# Side-chain replacements in a nanobody against an anti-sigma factor antagonist

The site on this anti-sigma factor antagonist from Paenibacillaceae poses a mixed chemical problem. Nonpolar side chains on a strand and a helix lie beside loops rich in acidic residues, so a binder must cover the former while leaving the latter access to water or polar partners.

Target sequence: MNSMLELNIVPFDAGLSVTLKGDLDQQAEQKIRSVLDWEDGLGEDRRYLILNLHEVNFINSAGMALLIRIARAGRKKGFHTFICGASAHYQKLFRMVGLTEYVMLYPDDYAALQRIEALESGV

Starting nanobody: EVQLVESGGRLVRTGGSLRLSCAASGLPFGLFAMSWFRQAPGKEREVVADISRRSGRTWHADFVKGRFTISRDNAKNTVYLQMNSLKPEDTAVYYCARTDARRSRLTLHWGQGTQVTVSS

The two are predicted to dock like this:
């Protein structure tokens, strides 16, 4: 296995920021579940999950399905999923496969955090 | 702002136990989620454990599950990391941290860290 998905998780008061590095494929689900059980939610104090894809090289159909499952779990468990840092190519694919029905897309983590800040202040 | 001071790191043998402390000063401690991170030589900083605000709900990274336990004492403004069954791979500088999400940036507020060394 030449390239493995790496995760960098930064918890904050309102949520979790997860930076993904490598490939989102069939093996990614097990790796992400080892540190994040999204089907249990983020805890009562946390309502935001940021998935930063800036360092993701490749996403196949299994990776797309995984992102959809994570975002749908958020709707059920009371957290909002934000995706940032995806290339224009993948942003287009995300819209085509319907992922944007479940997630908020932002160009970078700055924009995602700006929106979270506004939501937390009630604006 | 909250100031964070870690303590308790030292040399221990494989299989040993150690408790780290992180004293916080400033605003009411119970209003903040707190985390422990570690950084081994030549590696990126990684989250080890996290404890939520008032509820005290905890999370632990898989590589320390069953061995490490985060806890907090809000009356003493202190967060703890109880470390059992220590392994040489646990050798690292351990940091207590709070992550501020204000001004549209994630800013980690770290203590100075405390060195844990596990000898074989």
């Amino acid at each position: 296995m030449n390239s493995m998905l790496e995760l960098n998780i930064v918890p904050f008061d309102a949520g979790l920021s997860v930076t993904l590095k490598g490939d989102l494929d069939q093996q990614a689900e097990q790796k992400i579940r080892s540190v994040l059980d999204w089907e249990d939610g983020l805890g009562e104090d946390r309502r935001y999950l940021i998935l930063n894809l800036h360092e993701v090289n490749f996403i196949n159909s299994a990776g797309m399905a995984l992102l959809i499952r994570i975002a749908r779990a958020g709707r059920k468990k009371g957290f909002h999923t934000f995706i940032c840092g995806a290339s224009a190519h993948y942003q287009k694919l995300f819209r085509m496969v319907g992922l944007t029905e479940y997630v908020m897309l932002y160009p970078d983590d700055y924009a995602a955090l700006q929106r979270i800040e506004a939501l937390e202040s009630g604006v | 702002e909250v100031q964070l001071v870690e303590s308790g790191g030292r040399l221990v043998r494989t299989g040993g136990s150690l408790r780290l402390s992180c004293a916080a000063s400033g605003l009411p401690f119970g209003l903040f989620a707190m985390s422990w991170f570690r950084q081994a030589p030549g590696k990126e900083r990684e989250v080890v454990a996290d404890i939520s605000r008032r509820s005290g709900r905890t999370w632990h990274a898989d590589f320390v599950k069953g061995r490490f336990t985060i806890s907090r004492d809000n009356a003493k403004n202190t967060v703890y990391l109880q470390m059992n069954s220590l392994k040489p791979e646990d050798t690292a500088v351990y940091y207590c941290a709070r992550t501020d999400a204000r001004r549209s940036r994630l800013t980690l507020h770290w203590g100075q860290g405390t060195q844990v060394t596990v000898s074989s």

Residues are numbered sequentially along each chain, without an antibody scheme. All structures and effects of sequence changes are computed rather than measured. Each variant is built on and compared with the template, the best design so far.

## A to L at position 101

As a variant of the starting template, A to L at position 101 is predicted to be a stronger binder. In CDR3, A101 touches only target F12, whereas L101 also reaches target L113, I116 and E117. The longer nonpolar side chain probably bridges strand and helix. This variant becomes the template.

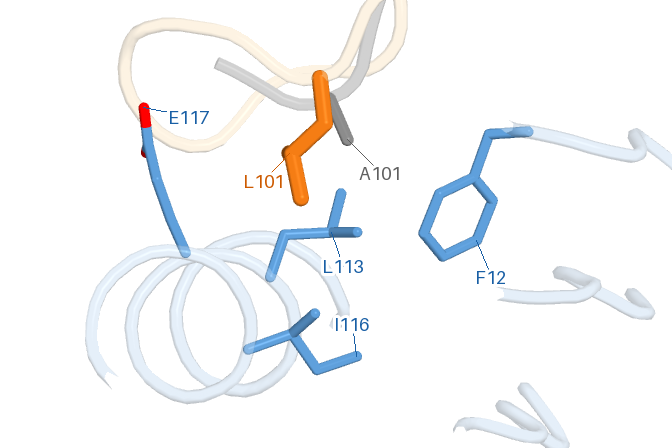
A to L at position 101, with the old side chain gray, the new one orange, and target F12, L113, I116 and E117 blue. The close-ups each come from a single predicted structure, whose polar contacts are dashed; the text counts only contacts that most of the models share.

## L to T at position 31 and D to Y at 50

In our computational screen, these replacements are predicted to weaken binding. Position 31 in CDR1 only grazes target D13 either way. In CDR2, Y50 adds contact with target L16 but gives up a salt bridge to target R46, and hydrogen bonds to target D45 disappear. These polar losses may outweigh the added packing. The template stands.

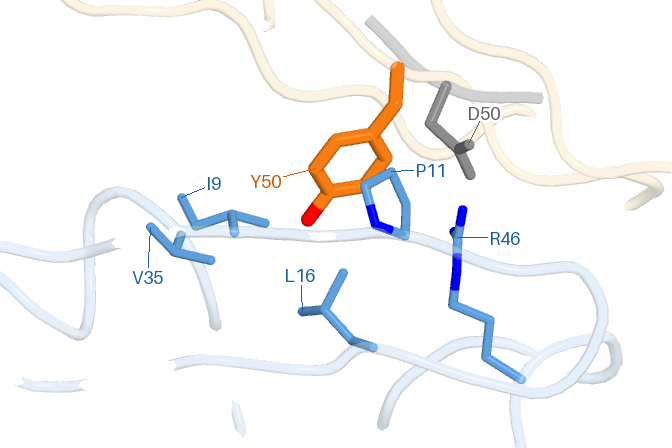
D to Y at position 50, near target P11, L16 and R46.

## R to S at positions 53 and 57, and R to G at 102

Predicted affinity falls sharply with these replacements, which are discarded. In the template, CDR2 residues R53 and R57 meet the target's acidic loops, while R102 in CDR3 skims target E117. The variant cannot be placed reliably, so lost charge attraction is only a possible cause.

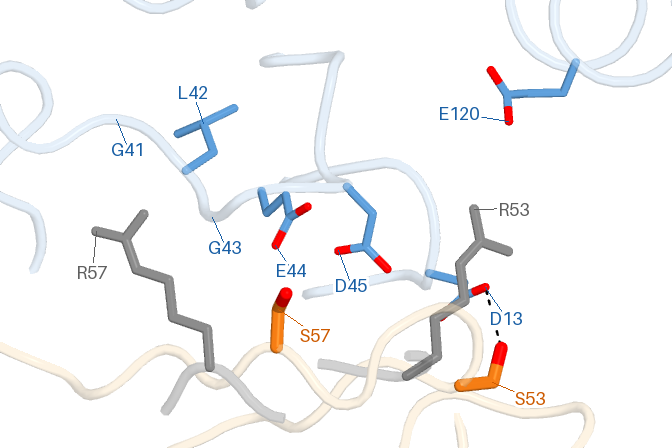
R to S at positions 53 and 57, with target residues including D13, G43 and D45.

## S to F at position 35 and L to Y at 101

This variant is predicted to be a far weaker binder and is dropped. Template S35 in CDR1 lies at the edge of target P11, and L101 spans strand and helix. No dependable complex emerges, though either new ring could cause crowding.

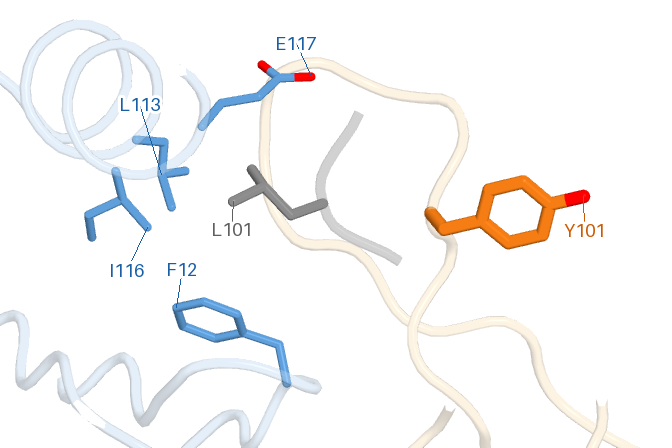
L to Y at position 101, overlaid on the template's pose beside target F12, L113, I116 and E117.

## S to R at position 52 and S to G at 104

The screen predicts stronger binding for this pair. In CDR2, S52 hydrogen-bonds to target D45; R52 instead bonds to the backbone of target E44 and lies against D13 and the like-charged R46. In CDR3, G104 sheds contacts with target Y110 and Q114 but keeps its backbone hydrogen bond to E117. Binder R53 also gains a salt bridge to target D13. Either replacement could be responsible, and both are carried forward.

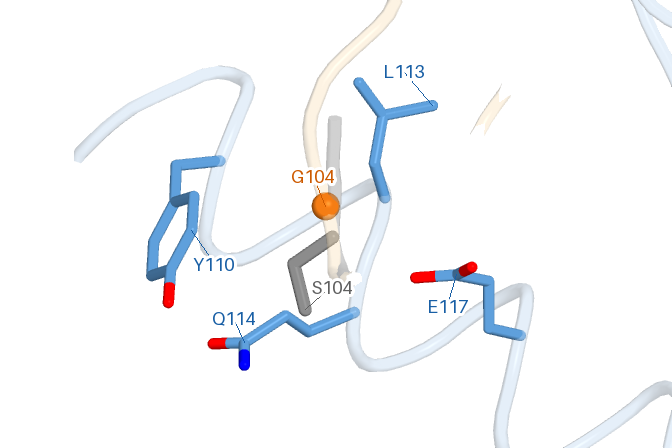
S to G at position 104, near target Y110, L113, Q114 and E117.

## R to S at positions 53 and 57, and L to K at 108

Computed affinity drops steeply, and the template is kept. The serines forfeit salt bridges to target D13, E44 and D45. In CDR3, K108 still meets target V10, but brings a charge to a nonpolar contact. Framework contacts with target L16 and V35 also lapse, and these effects cannot be separated.

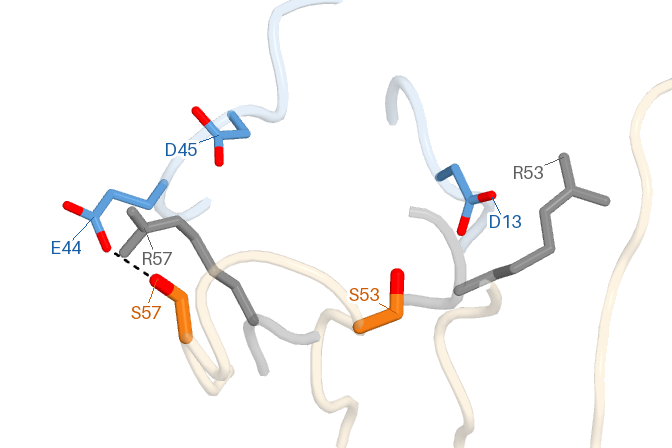
R to S at positions 53 and 57, beside target D13, E44 and D45.

## R to W at position 105

This replacement is predicted to give a much weaker binder and is not retained. R105 in CDR3 has no consistent target partner in the template, and the variant has no reliable placement. The contacts do not explain the loss.

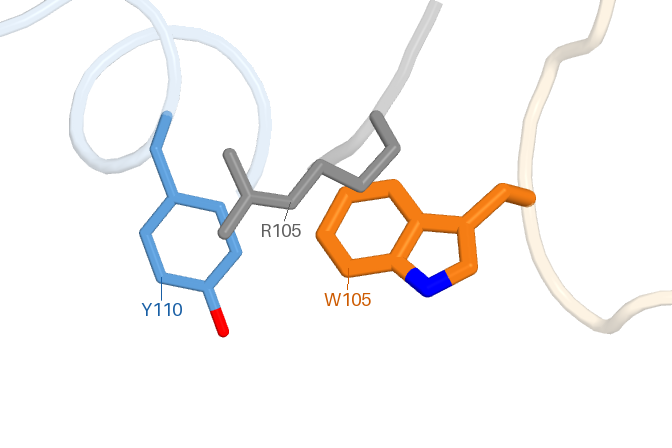
R to W at position 105, overlaid on the template's pose near target Y110.

## R to I at position 53, L to N at 101 and L to H at 106

In the screen, this combination is predicted to weaken binding greatly. It removes the arginine paired with target D13 and makes polar both leucines that cover target F12 and L113. Either loss could matter, but the variant's binding geometry is uncertain. The template is unchanged.

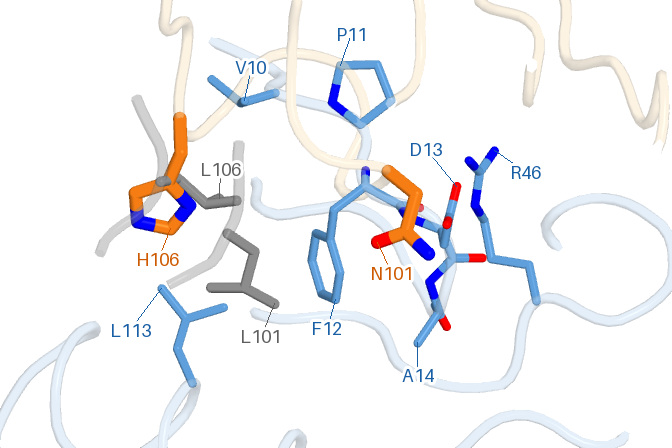
L to N at position 101 and L to H at 106, overlaid on the template's pose near target V10, F12 and L113.

## L to Y at position 101

Predicted affinity goes down with this replacement alone. Y101 keeps contact with target E117 but loses F12 and L113, and binder G104 loses its hydrogen bond to E117. The ring seems to fit between strand and helix less well than leucine, which stays.

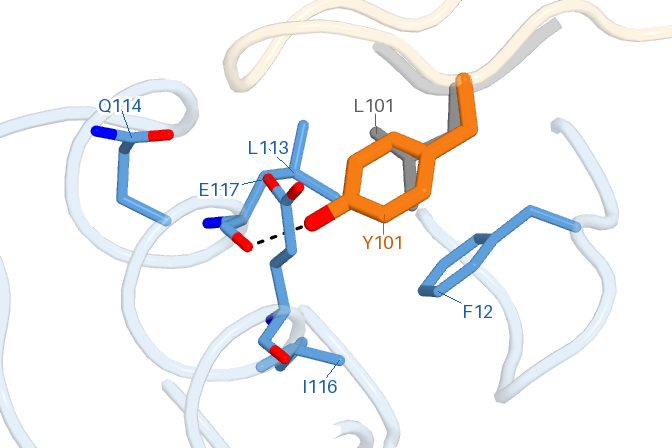
L to Y at position 101, with target residues including F12, L113 and E117.

## R to S at position 57

As a variant of the template, R to S at position 57 is predicted to bind more strongly. Salt bridges to target E44 and D45 give way to a hydrogen bond with the E44 backbone. Binder R52 leaves that backbone and the charge of target R46, gaining a salt bridge to D13 and hydrogen bonds to the D13 and D45 backbones. The smaller neighbour may let R52 settle more favorably. S57 joins the template.

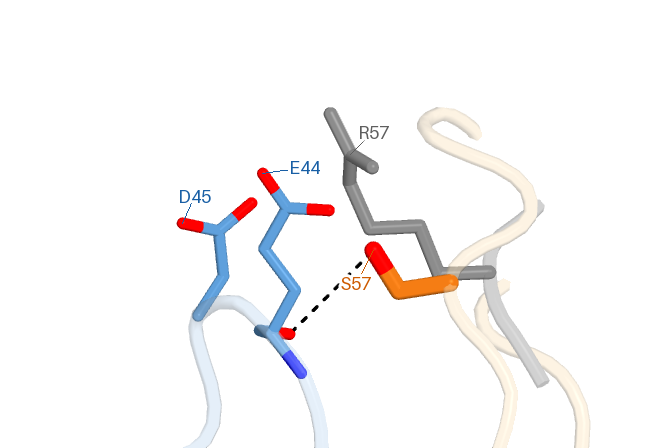
R to S at position 57, beside target E44 and D45.

## G to N at position 104

The screen predicts weaker binding for this replacement. N104 touches target Y110, L113 and Q114, but binder positions 103 and 104 lose their backbone hydrogen bonds to E117, and L101 loses target F12 and E117. The added side chain probably displaces CDR3, and glycine is kept.

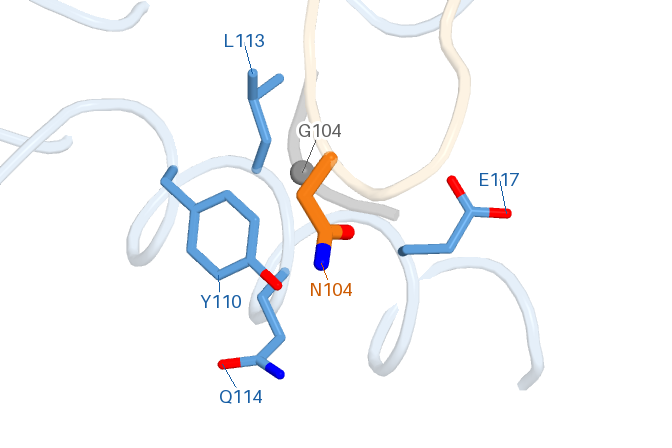
G to N at position 104, near target Y110, L113, Q114 and E117.

## L to I at position 101 and R to Y at 103

Modelled affinity declines with this pair, and neither is adopted. I101 only brushes target F12 and E117, Y103 makes marginal contact with target Y110, and the backbone hydrogen bonds to E117 vanish. Isoleucine's earlier branching or the new ring may unseat the loop.

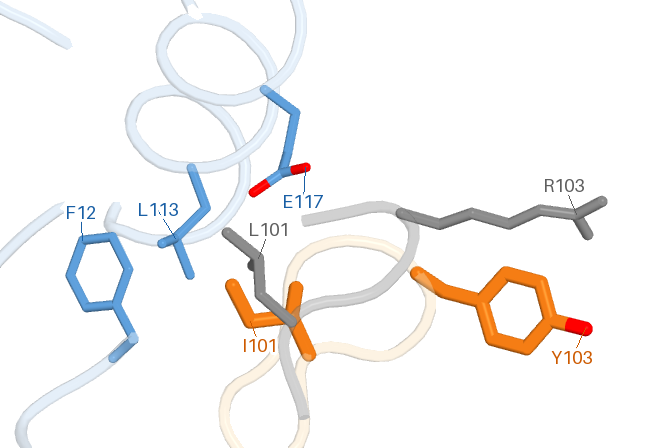
L to I at position 101 and R to Y at 103, with target F12, L113 and E117.

## S to N at position 35 and T to F at 99

This variant is expected to be a far weaker binder and is set aside. Template T99 in CDR3 hydrogen-bonds to the backbone of target P11 and rests against F12, while S35 scarcely reaches P11. A phenylalanine side chain cannot make that bond, but without a trustworthy complex the cause remains open.

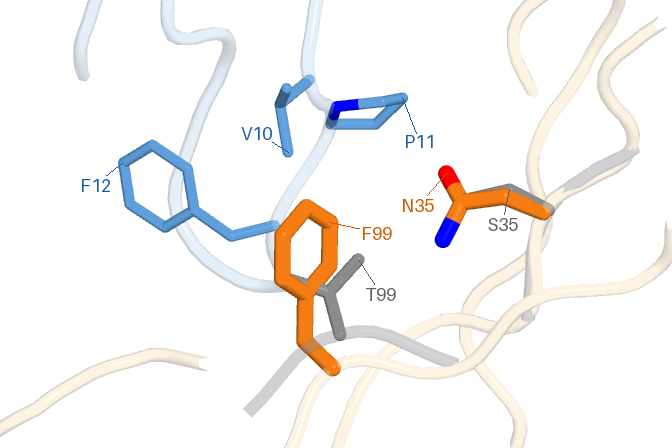
T to F at position 99 and S to N at 35, overlaid on the template's pose beside target V10, P11 and F12.

## F to V at position 29, F to Y at 32 and R to S at 53

In the screen, these replacements are predicted to strengthen binding. CDR1 positions 29 and 32 make no lasting target contact before or after. Where R53 simply lies against target D13, S53 hydrogen-bonds to it through both backbone and side chain, although binder R52 loses its salt bridge there. The new bonds may help, as may indirect CDR1 effects. All three enter the template.

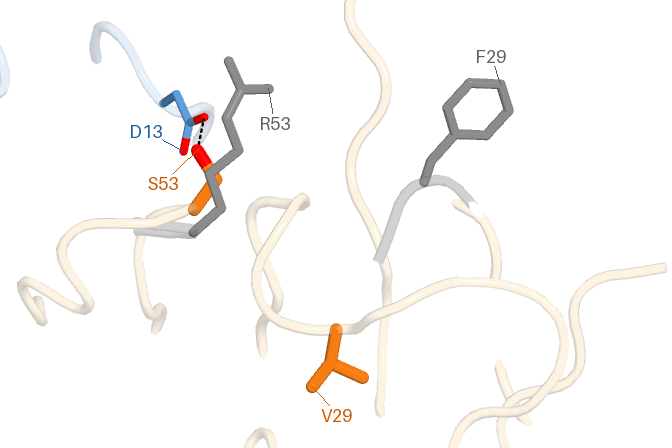
R to S at position 53 and F to V at 29, with target D13.

## T to F at position 99

Predicted affinity falls sharply with this replacement alone, and no reliable complex forms. The ring removes the hydroxyl that bonds to the target P11 backbone and probably crowds the strand. T99 stays.

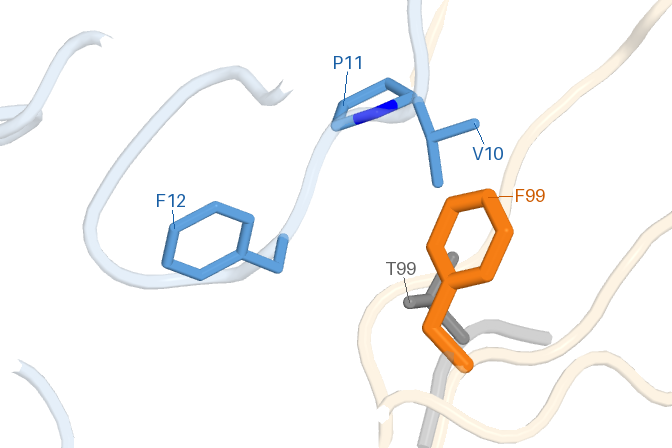
T to F at position 99, beside target V10, P11 and F12.

## S to G at position 53

This variant is predicted to be a weaker binder. G53 keeps the backbone hydrogen bond to target D13 but lacks the side-chain one, and binder R52 again approaches the like charge of target R46. The uncompensated loss of side-chain contact, or added flexibility, may be responsible. The template stands.

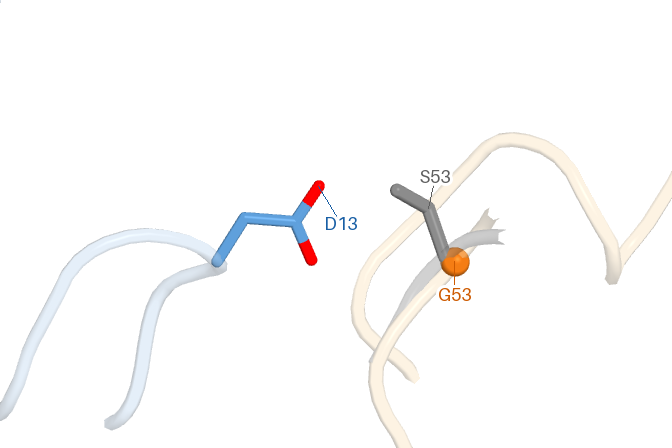
S to G at position 53, beside target D13.

## L to N at position 31 and S to W at 53

The screen predicts stronger binding for this pair. W53 gives up serine's hydrogen bonds and finds no stable partner. However, N31 contacts target D13, which L31 does not in the template, and binder R52 regains its salt bridge to D13. These neighbours may compensate, though neither replacement can be credited alone. Both are carried forward.

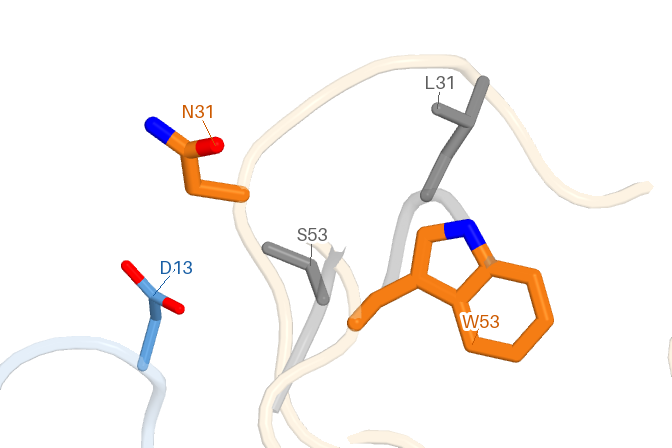
S to W at position 53 and L to N at 31, with target D13.

## L to F at position 106

Computed affinity is lower with this CDR3 replacement. F106 retains leucine's contacts with target V10, F12 and L113 and adds S17, so the contacts do not account for the decline. L106 stays.

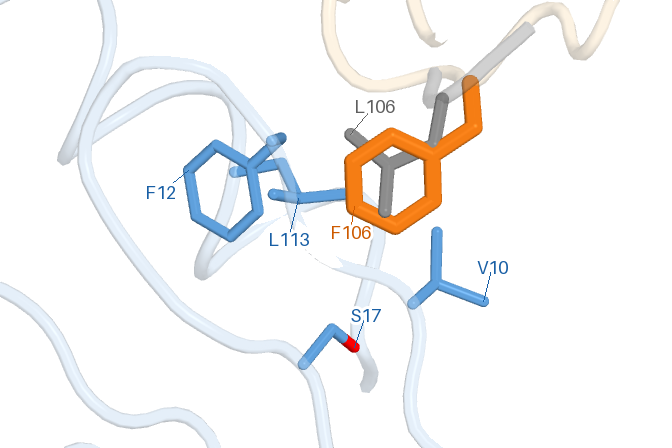
L to F at position 106, among target V10, F12, S17 and L113.

## The final design

The best design carries V29, N31, Y32, R52, W53, S57, L101 and G104. It is predicted to bind far more strongly than the starting nanobody, through a confidently modelled interface.

Final sequence: EVQLVESGGRLVRTGGSLRLSCAASGLPVGNYAMSWFRQAPGKEREVVADIRWRSGSTWHADFVKGRFTISRDNAKNTVYLQMNSLKPEDTAVYYCARTDLRRGRLTLHWGQGTQVTVSS

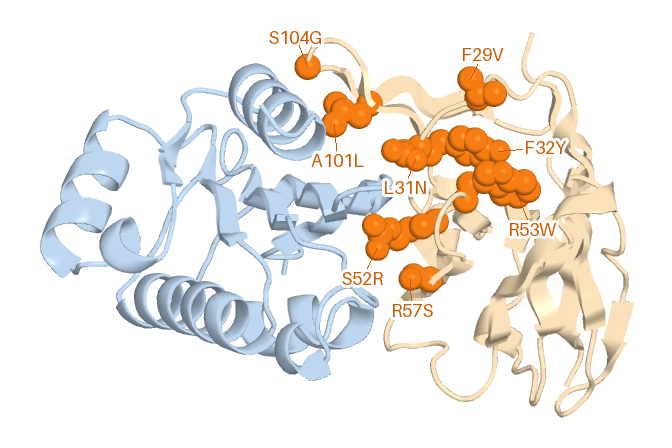
The final complex, with the target pale blue, the binder pale orange and side chains that differ from the start as orange spheres.

## What the predictions favor

On the target's nonpolar patch of V10, F12 and L113, the predictions favor leucines at binder positions 101 and 106, with L108 alongside. Aromatic replacements at 101 or 106 fare worse, as do combinations that put polar or charged residues at these three positions. The models also favor a small hydrogen-bonding threonine at 99, against the target P11 backbone, and glycine over asparagine at 104, where the CDR3 backbone bonds to target E117.

At the acidic loops, placement appears to matter more than total positive charge. The favored binder has R52 reaching target D13 and nearby backbone, a small polar S57 at target E44, N31 beside D13, and D50 paired with target R46. Position 53 depends on context and need not touch the target. Framework residues V47, W59, D62, F63 and K65 extend the interface, but their preferences are untested.

The predictions argue against aromatic bulk at binder positions 99 and 105, and against gaining contacts at the cost of the CDR3 backbone hydrogen bonds.